# Point mutations in a minibinder against a Bifidobacterium mobile element protein

The target was a mobile element protein from Bifidobacterium, possibly a single domain of it. The site was a surface of helices and loops, with both charged and hydrophobic residues.

Target sequence: MTGDDQTEQKYEGMTPLALPALLAQKLDVTEDDAPMLLALDLASARFRGQTNNPISLTTETVTLDAHGTRTLLLPFTPLVDVQALAVGGVTYGPGGFEWSAAGILRFPDPIADRWRTVELTCTHGYAEIPQDVQEAVLDQATAMYPVLSGNAYTSYTTGTESRSFNTQLQVGYSAQWSACVQKYRVTGSW

Starting 64-residue minibinder: MSEKYKEVIKEILKLLEARPEMLSKMKLEIVDVLVDLQLGAIKDPDEALEMAKNIIKRWKEYKQ

Modelled complex:
Amino acid sequence: MTGDDQTEQKYEGMTPLALPALLAQKLDVTEDDAPMLLALDLASARFRGQTNNPISLTTETVTLDAHGTRTLLLPFTPLVDVQALAVGGVTYGPGGFEWSAAGILRFPDPIADRWRTVELTCTHGYAEIPQDVQEAVLDQATAMYPVLSGNAYTSYTTGTESRSFNTQLQVGYSAQWSACVQKYRVTGSW
Amino acid sequence: MSEKYKEVIKEILKLLEARPEMLSKMKLEIVDVLVDLQLGAIKDPDEALEMAKNIIKRWKEYKQ
Repeated sequence: MTGDDQTEQKYEGMTPLALPALLAQKLDVTEDDAPMLLALDLASARFRGQTNNPISLTTETVTLDAHGTRTLLLPFTPLVDVQALAVGGVTYGPGGFEWSAAGILRFPDPIADRWRTVELTCTHGYAEIPQDVQEAVLDQATAMYPVLSGNAYTSYTTGTESRSFNTQLQVGYSAQWSACVQKYRVTGSW
Repeated sequence: MSEKYKEVIKEILKLLEARPEMLSKMKLEIVDVLVDLQLGAIKDPDEALEMAKNIIKRWKEYKQ
């Protein structure tokens, strides 16, 4: 369970994927509105979780497994730069391997199938969050806001209870959200 | 019924607000309960409240 616990925590505390000022303006609330900030945080967390991708620009050192092949899929995209790479304690210089923005490392020979043998220092993600990601996250947060503020209903009928929800309440998935998630989804592991 | 429904939604929101340190995944599960209640997929407000409390119980066990 410990490994799953760490996986579920891996994006906690990251910066929202859309500007709080924009959501606050859209909802006509202040930037410190607690339900609004929570909506934005949860929509961002949902997008990162569903894409399995941090999205935001990050420079970090990671330890990865090798699988006995020439190709290593990274658990994030895009890869922007590789500052350092070592495998089994052997340092690789820039000419000793190839990499792509798609988050792929390629070696001239297979690297041994060993746990936690790759040490990679790299920069990955987006300096400016892509507009389609920002819009997807804003739309999701907008849909969450009435739920989190306790104002999800737009009307009631008295007597036999009849509920009329805002038809734009799509907390979960829309076609636009799902397409955006699919576009940015990664299959690498941490 | 209408009043009970609103009171349960408020109670679930209070449970969520009291626990800002809860994992985002589990907070999202509680949001999904609220949505299901509000859309009618969960018809019994007491069932929704029990579901929210069970998510919190899982989080407390995870923390141990």

Nothing was measured in a lab: structures and outcomes alike were computed predictions.

At the start, binder helix 2 supplied most of the interface, meeting the target's charged E8, E12 and R46 and its hydrophobic L42 and V147. Binder helix 1 rested against target L148 and Y153. Every mutation below was made in the binder and compared with the parent sequence, meaning the best design up to that point. Only predicted improvements were carried forward.

## 1. L37F

L37F was classified as strongly affinity-reducing in the prediction. Binder L37, in helix 2, had no consistent contact with the target, yet with phenylalanine there the binder could not be placed reliably. The contacts did not explain this, although a bulkier ring may have upset the binder's own packing.

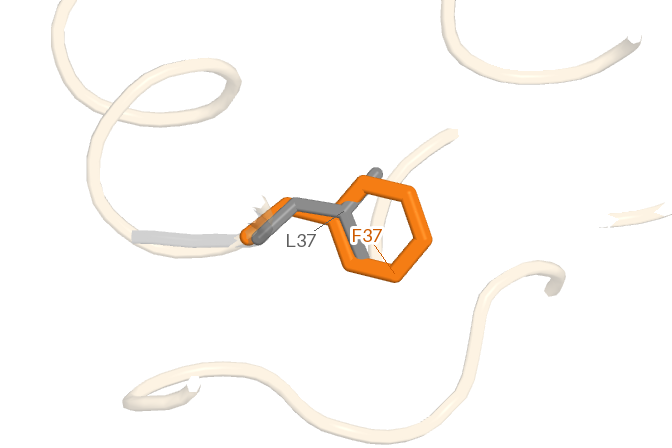
L37F overlaid on the parent's pose, with the old side chain gray and the new one orange; target residues, blue elsewhere, are too distant to appear. Here and below, any dashes link polar atoms that lie close in one sampled model; only those that persist from model to model count as bonds in the text.

## 2. L34A

Had L34A been adopted, the target would have been held much more weakly, according to the prediction. Binder L34, in helix 2, lay against target V147, whereas the alanine design had no dependable docking position. A methyl group probably could not reach far enough to maintain that hydrophobic contact.

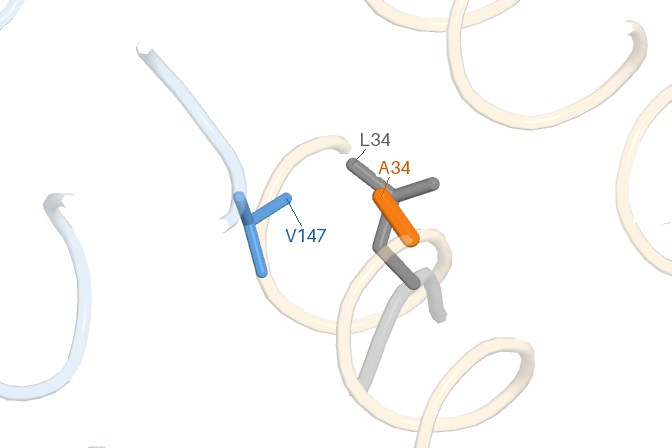
L34A beside target V147.

## 3. Y62L

Y62L was flagged as probably indistinguishable from the parent sequence in predicted binding. Binder Y62, in helix 3, leaned on target D5, while leucine only grazed target M1 and D5. The ring's contact near the target's N-terminus apparently contributed little, and with nothing gained, tyrosine stayed.

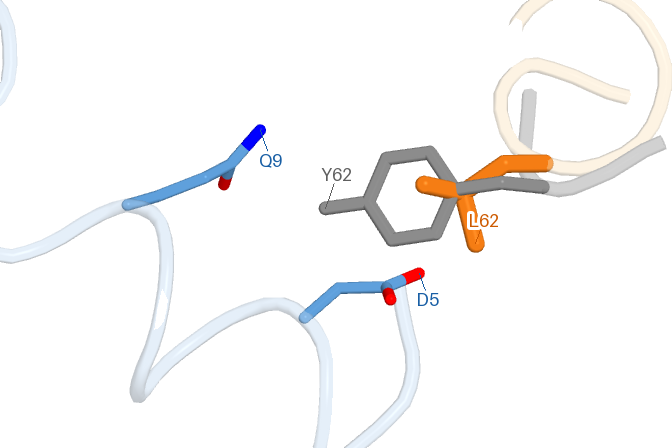
Y62L with target D5 and Q9.

## 4. Y5V

With Y5V, the design ranked far below the parent sequence in predicted binding. Neither residue at this helix 1 position touched the target consistently, so the contacts offered no explanation. Valine is smaller and a poor helix former, which might have weakened the fold supporting the interface.

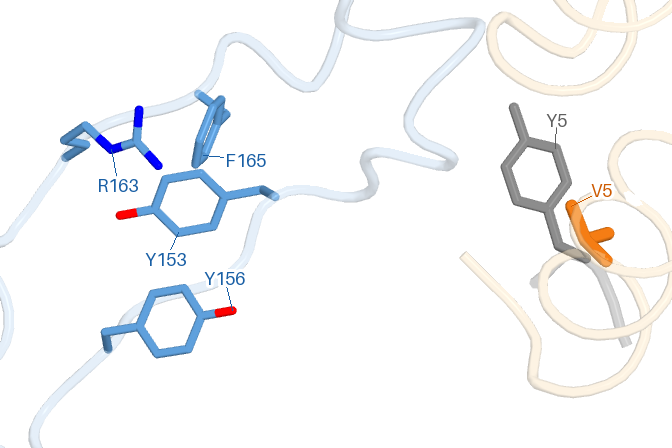
Y5V with target Y153, Y156, R163 and F165.

## 5. L13Y

For predicted binding to the target, L13Y was highly detrimental. Binder L13, in helix 1, nestled against target L148, and the tyrosine design gave no convincing complex. A spot suited to two leucines plausibly had no room for a longer ring, or no partner for its hydroxyl.

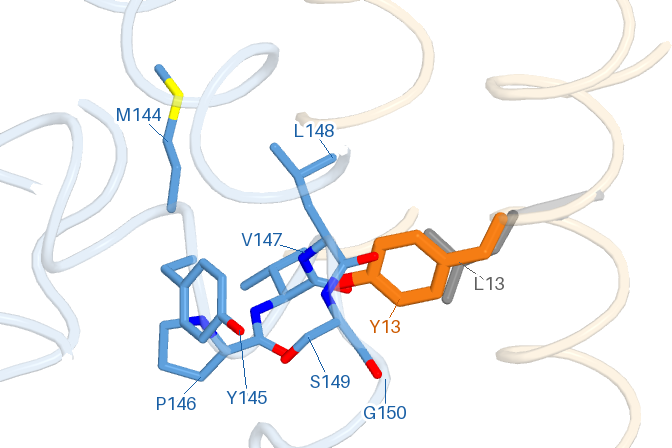
L13Y overlaid on the parent's pose, with target M144 through G150.

## 6. L28D

What L28D did to modelled binding was reduce it sharply. Binder L28, in helix 2, sat against target L42 and R46, and with aspartate the binder's placement became uncertain. An acid near an arginine can look attractive, but binder D32 already paired with target R46. Position 28 more likely served to cover target L42 and the arginine's aliphatic stem, which a short, charged side chain does poorly.

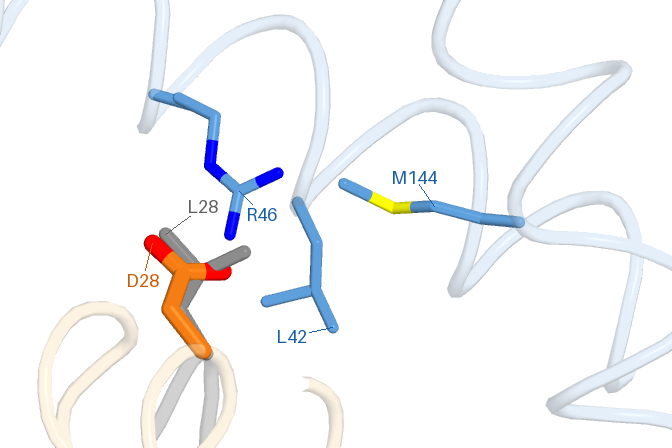
L28D overlaid on the parent's pose, with target L42, R46 and M144.

## 7. E17F

E17F came out as affinity-enhancing in the prediction. Binder E17, in helix 1, had made no lasting target contact, whereas phenylalanine settled onto target A34, P35 and L38. These form a nonpolar helical patch that offers little to a carboxylate, and burying it under a ring probably drove the gain. The binder also shifted, bringing its L39 against target N166. E17F became part of the parent sequence.

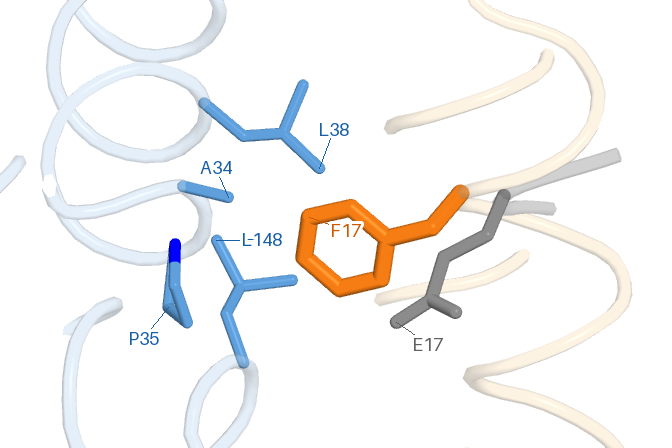
E17F with target A34, P35, L38 and L148.

## 8. K25Y

With K25Y in place, the target was expected to be held about as tightly as before. In the new parent sequence, K25 of helix 2 rested against target E8. Tyrosine kept that contact and also reached target D5. Extra contact with this acidic stretch evidently bought little, so lysine was retained.

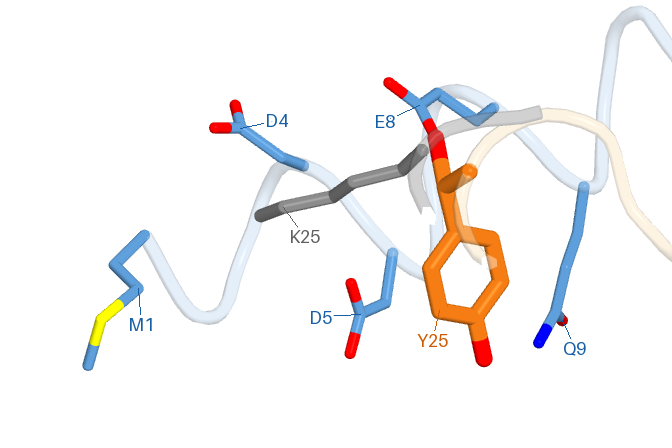
K25Y with target M1, D4, D5, E8 and Q9.

## 9. S24L

S24L was flagged as probably much looser than the parent sequence in computed binding. Binder S24, at the start of helix 2, hydrogen-bonded to target E12 through both its backbone and its side chain. Leucine kept only the backbone bond and pressed against target E12, L42 and A45, while binder V35 picked up target V171. The added packing seemingly could not make up for putting bulk in place of a small hydrogen-bond donor.

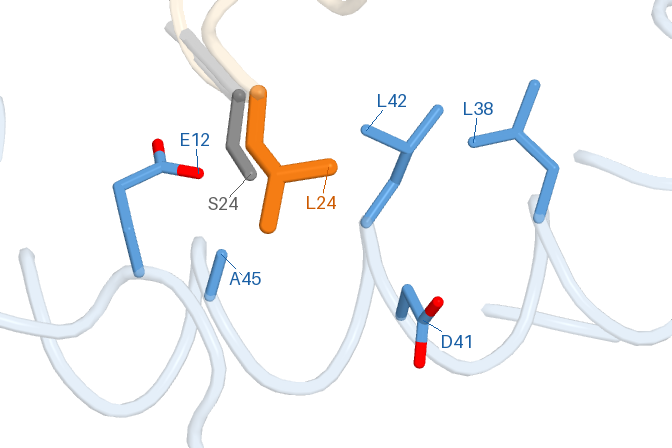
S24L with target E12, L38, D41, L42 and A45.

## 10. S24D

With S24D, the design fell far below the parent sequence in predicted affinity. The backbone bond to target E12 survived, and aspartate touched target L42 and A45, but the hydroxyl's bond gave way to a negative charge close to target E12. Repulsion between the carboxylates likely contributed to the drop and to an accompanying shift in the binder's position.

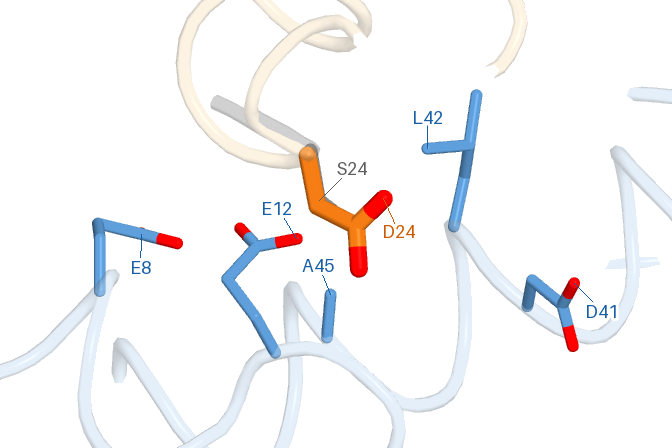
S24D with target E8, E12, D41, L42 and A45.

## 11. S24N

For modelled binding, S24N was detrimental, though less so than leucine or aspartate. Asparagine kept the backbone bond and contacted target E12, L42 and A45, without reproducing serine's side-chain bond. Being polar and uncharged probably made it a more tolerable neighbor for the glutamate, but polarity alone did not replace serine.

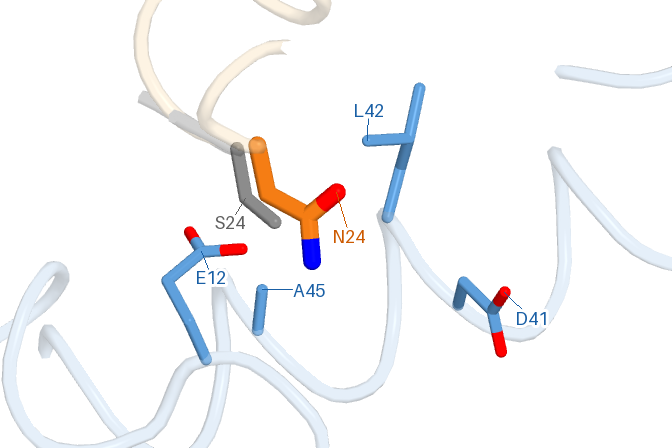
S24N with target E12, D41, L42 and A45.

## 12. F17L

What F17L did to predicted binding, relative to the parent sequence, was reduce it greatly. Binder F17 covered target A34, P35 and L38, while the leucine design had no trustworthy bound arrangement. Hydrophobicity alone appeared insufficient, suggesting that this patch needed the ring's reach and broad face. F17 stayed.

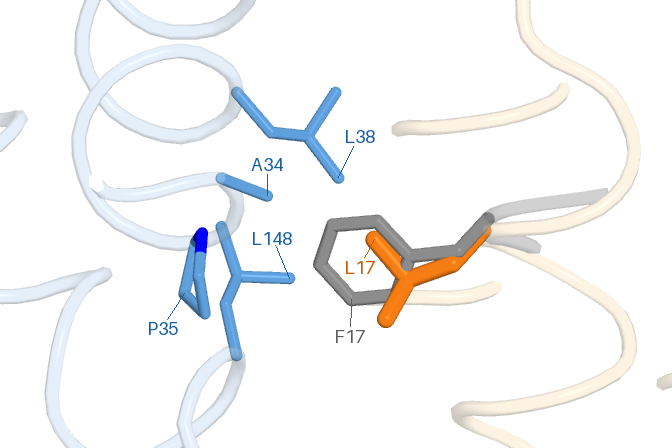
F17L with target A34, P35, L38 and L148.

## 13. V35Y

V35Y was predicted to be affinity-neutral and was not kept. Both valine and tyrosine at this helix 2 position lay against target V147. There was apparently room for a ring, but the larger side chain found no additional partner.

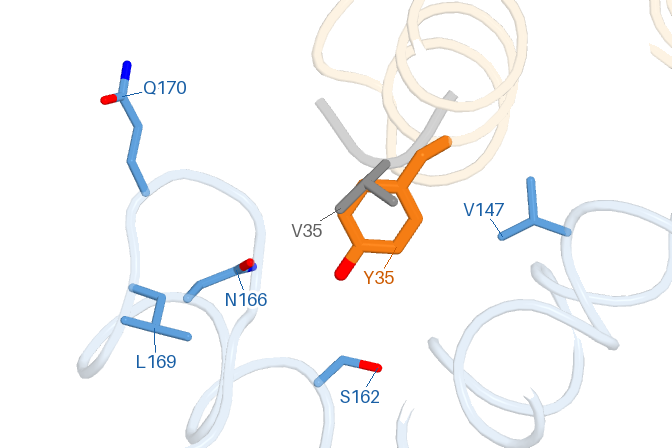
V35Y with target V147, S162, N166, L169 and Q170.

## 14. L28V

Adopting L28V would have meant a far weaker predicted hold on the target. Leucine had contacted target L42 and R46, whereas valine left the docking unresolved. Valine is still hydrophobic, but it is shorter and branches next to the backbone. Taken with L28D, this suggested that leucine's length and shape mattered, perhaps along with its preference for helices.

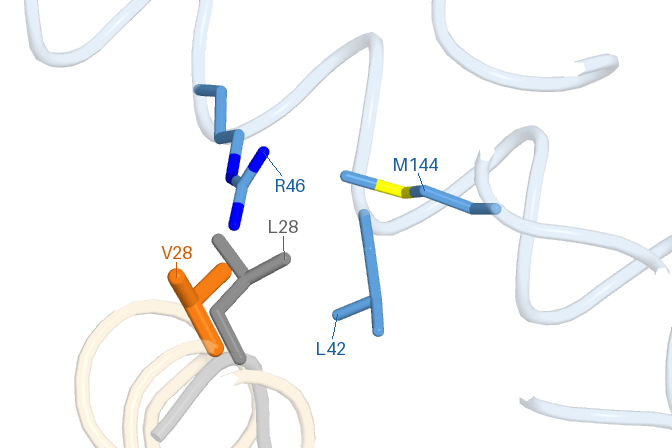
L28V with target L42, R46 and M144.

## 15. S24T

The prediction flagged S24T as probably looser than the parent sequence. Threonine preserved the backbone and side-chain hydrogen bonds to target E12 and added contact with target A45, but neighboring binder L23 lost its contact with target E12. Keeping the hydroxyl was therefore not enough. Every replacement tried here was larger than serine and fared worse, which pointed to limited space.

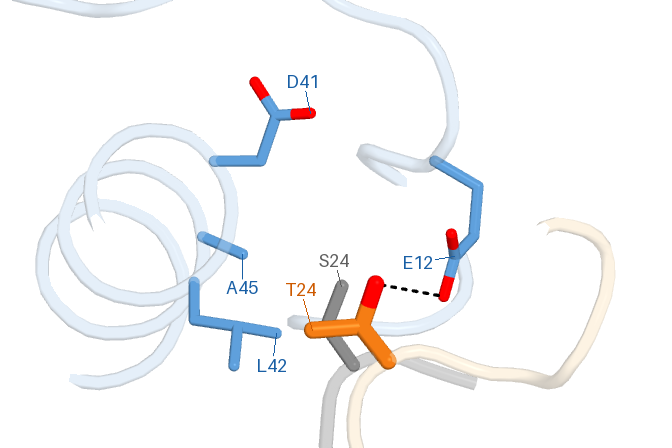
S24T with target E12, D41, L42 and A45.

## 16. Q38L

With Q38L, the design ranked far below the parent sequence in expected affinity. Binder Q38, in helix 2, lay against target Y153 and hydrogen-bonded to its backbone. Leucine had no persistent target contact, and the binder docked differently. An amide can satisfy exposed backbone groups in a loop as a hydrocarbon cannot, so glutamine may have helped set the binder's orientation.

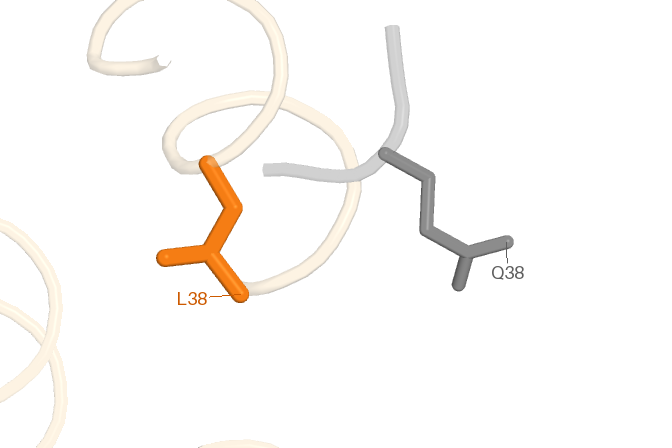
Q38L with the parent binder overlaid on the new pose and no target residue near enough to draw.

## 17. V31F

For predicted binding to the target, V31F was beneficial, and it was kept. Binder V31, in helix 2, only skimmed target L42, V147 and L148. Phenylalanine packed against all of them and reached target M144, probably filling a hydrophobic hollow that valine had left partly empty.

Nearby contacts rearranged too, and may have contributed. The side chain of binder S24 switched its hydrogen bond from target E12 to D41. Binder K27 moved from target L42 to L38 and formed a salt bridge with target D41.

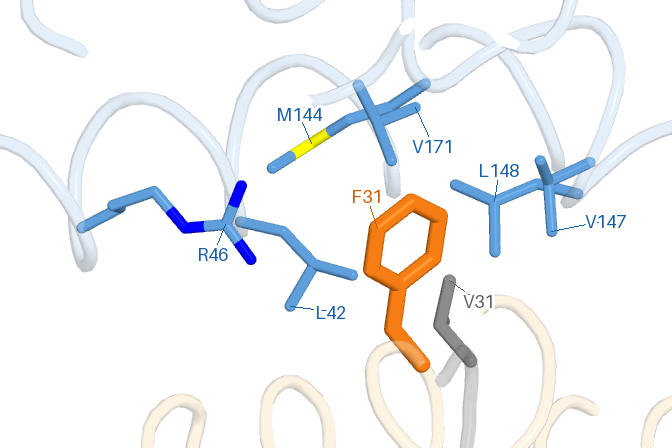
V31F with target L42, R46, M144, V147, L148 and V171.

## The best design

The best design was E17F+V31F, which ranked far above the start in predicted binding and had a confidently modelled interface.

Final sequence: MSEKYKEVIKEILKLLFARPEMLSKMKLEIFDVLVDLQLGAIKDPDEALEMAKNIIKRWKEYKQ

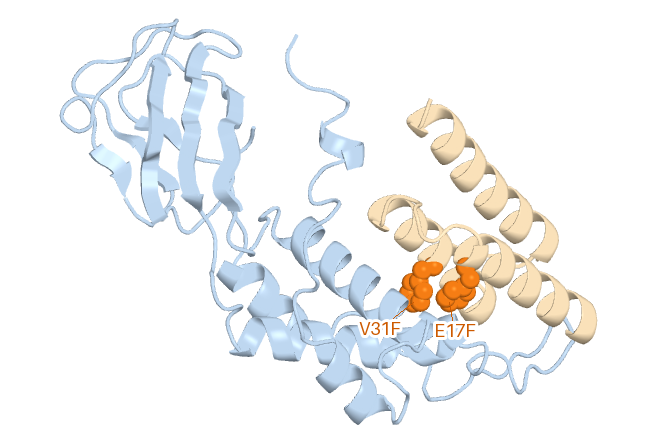
The whole final complex, with the target pale blue, the binder pale orange and the E17F+V31F side chains as orange spheres.

## What this target wants from a binder

The predictions favored a closely fitted hydrophobic center. Phenylalanine at binder position 17 covered target A34, P35, L38 and L148, while another at 31 met target L42, M144, V147 and L148. Around them, leucine was preferred at binder position 13 against target L148, at 28 against target L42 and R46, and at 34 against target V147.

Among polar residues, the predictions favored a small serine at binder position 24, near target E12 and D41, and glutamine at 38, beside target Y153. Binder K27 and D32 formed salt bridges with target D41 and R46, respectively, though neither was varied. Binder Y5, which touched target Y153 in the final complex, and L37 were also best retained, for less clear reasons. Binder positions 25, 35 and 62 each tolerated the one substitution tried.

The changes to avoid, on these predictions, were shortening the hydrophobic side chains that already fitted, putting rings at binder positions 13 or 37, adding bulk at 24, placing an acid at 24 or 28, and removing the amide at 38. Larger side chains paid off where a nonpolar target surface was within reach but still poorly covered.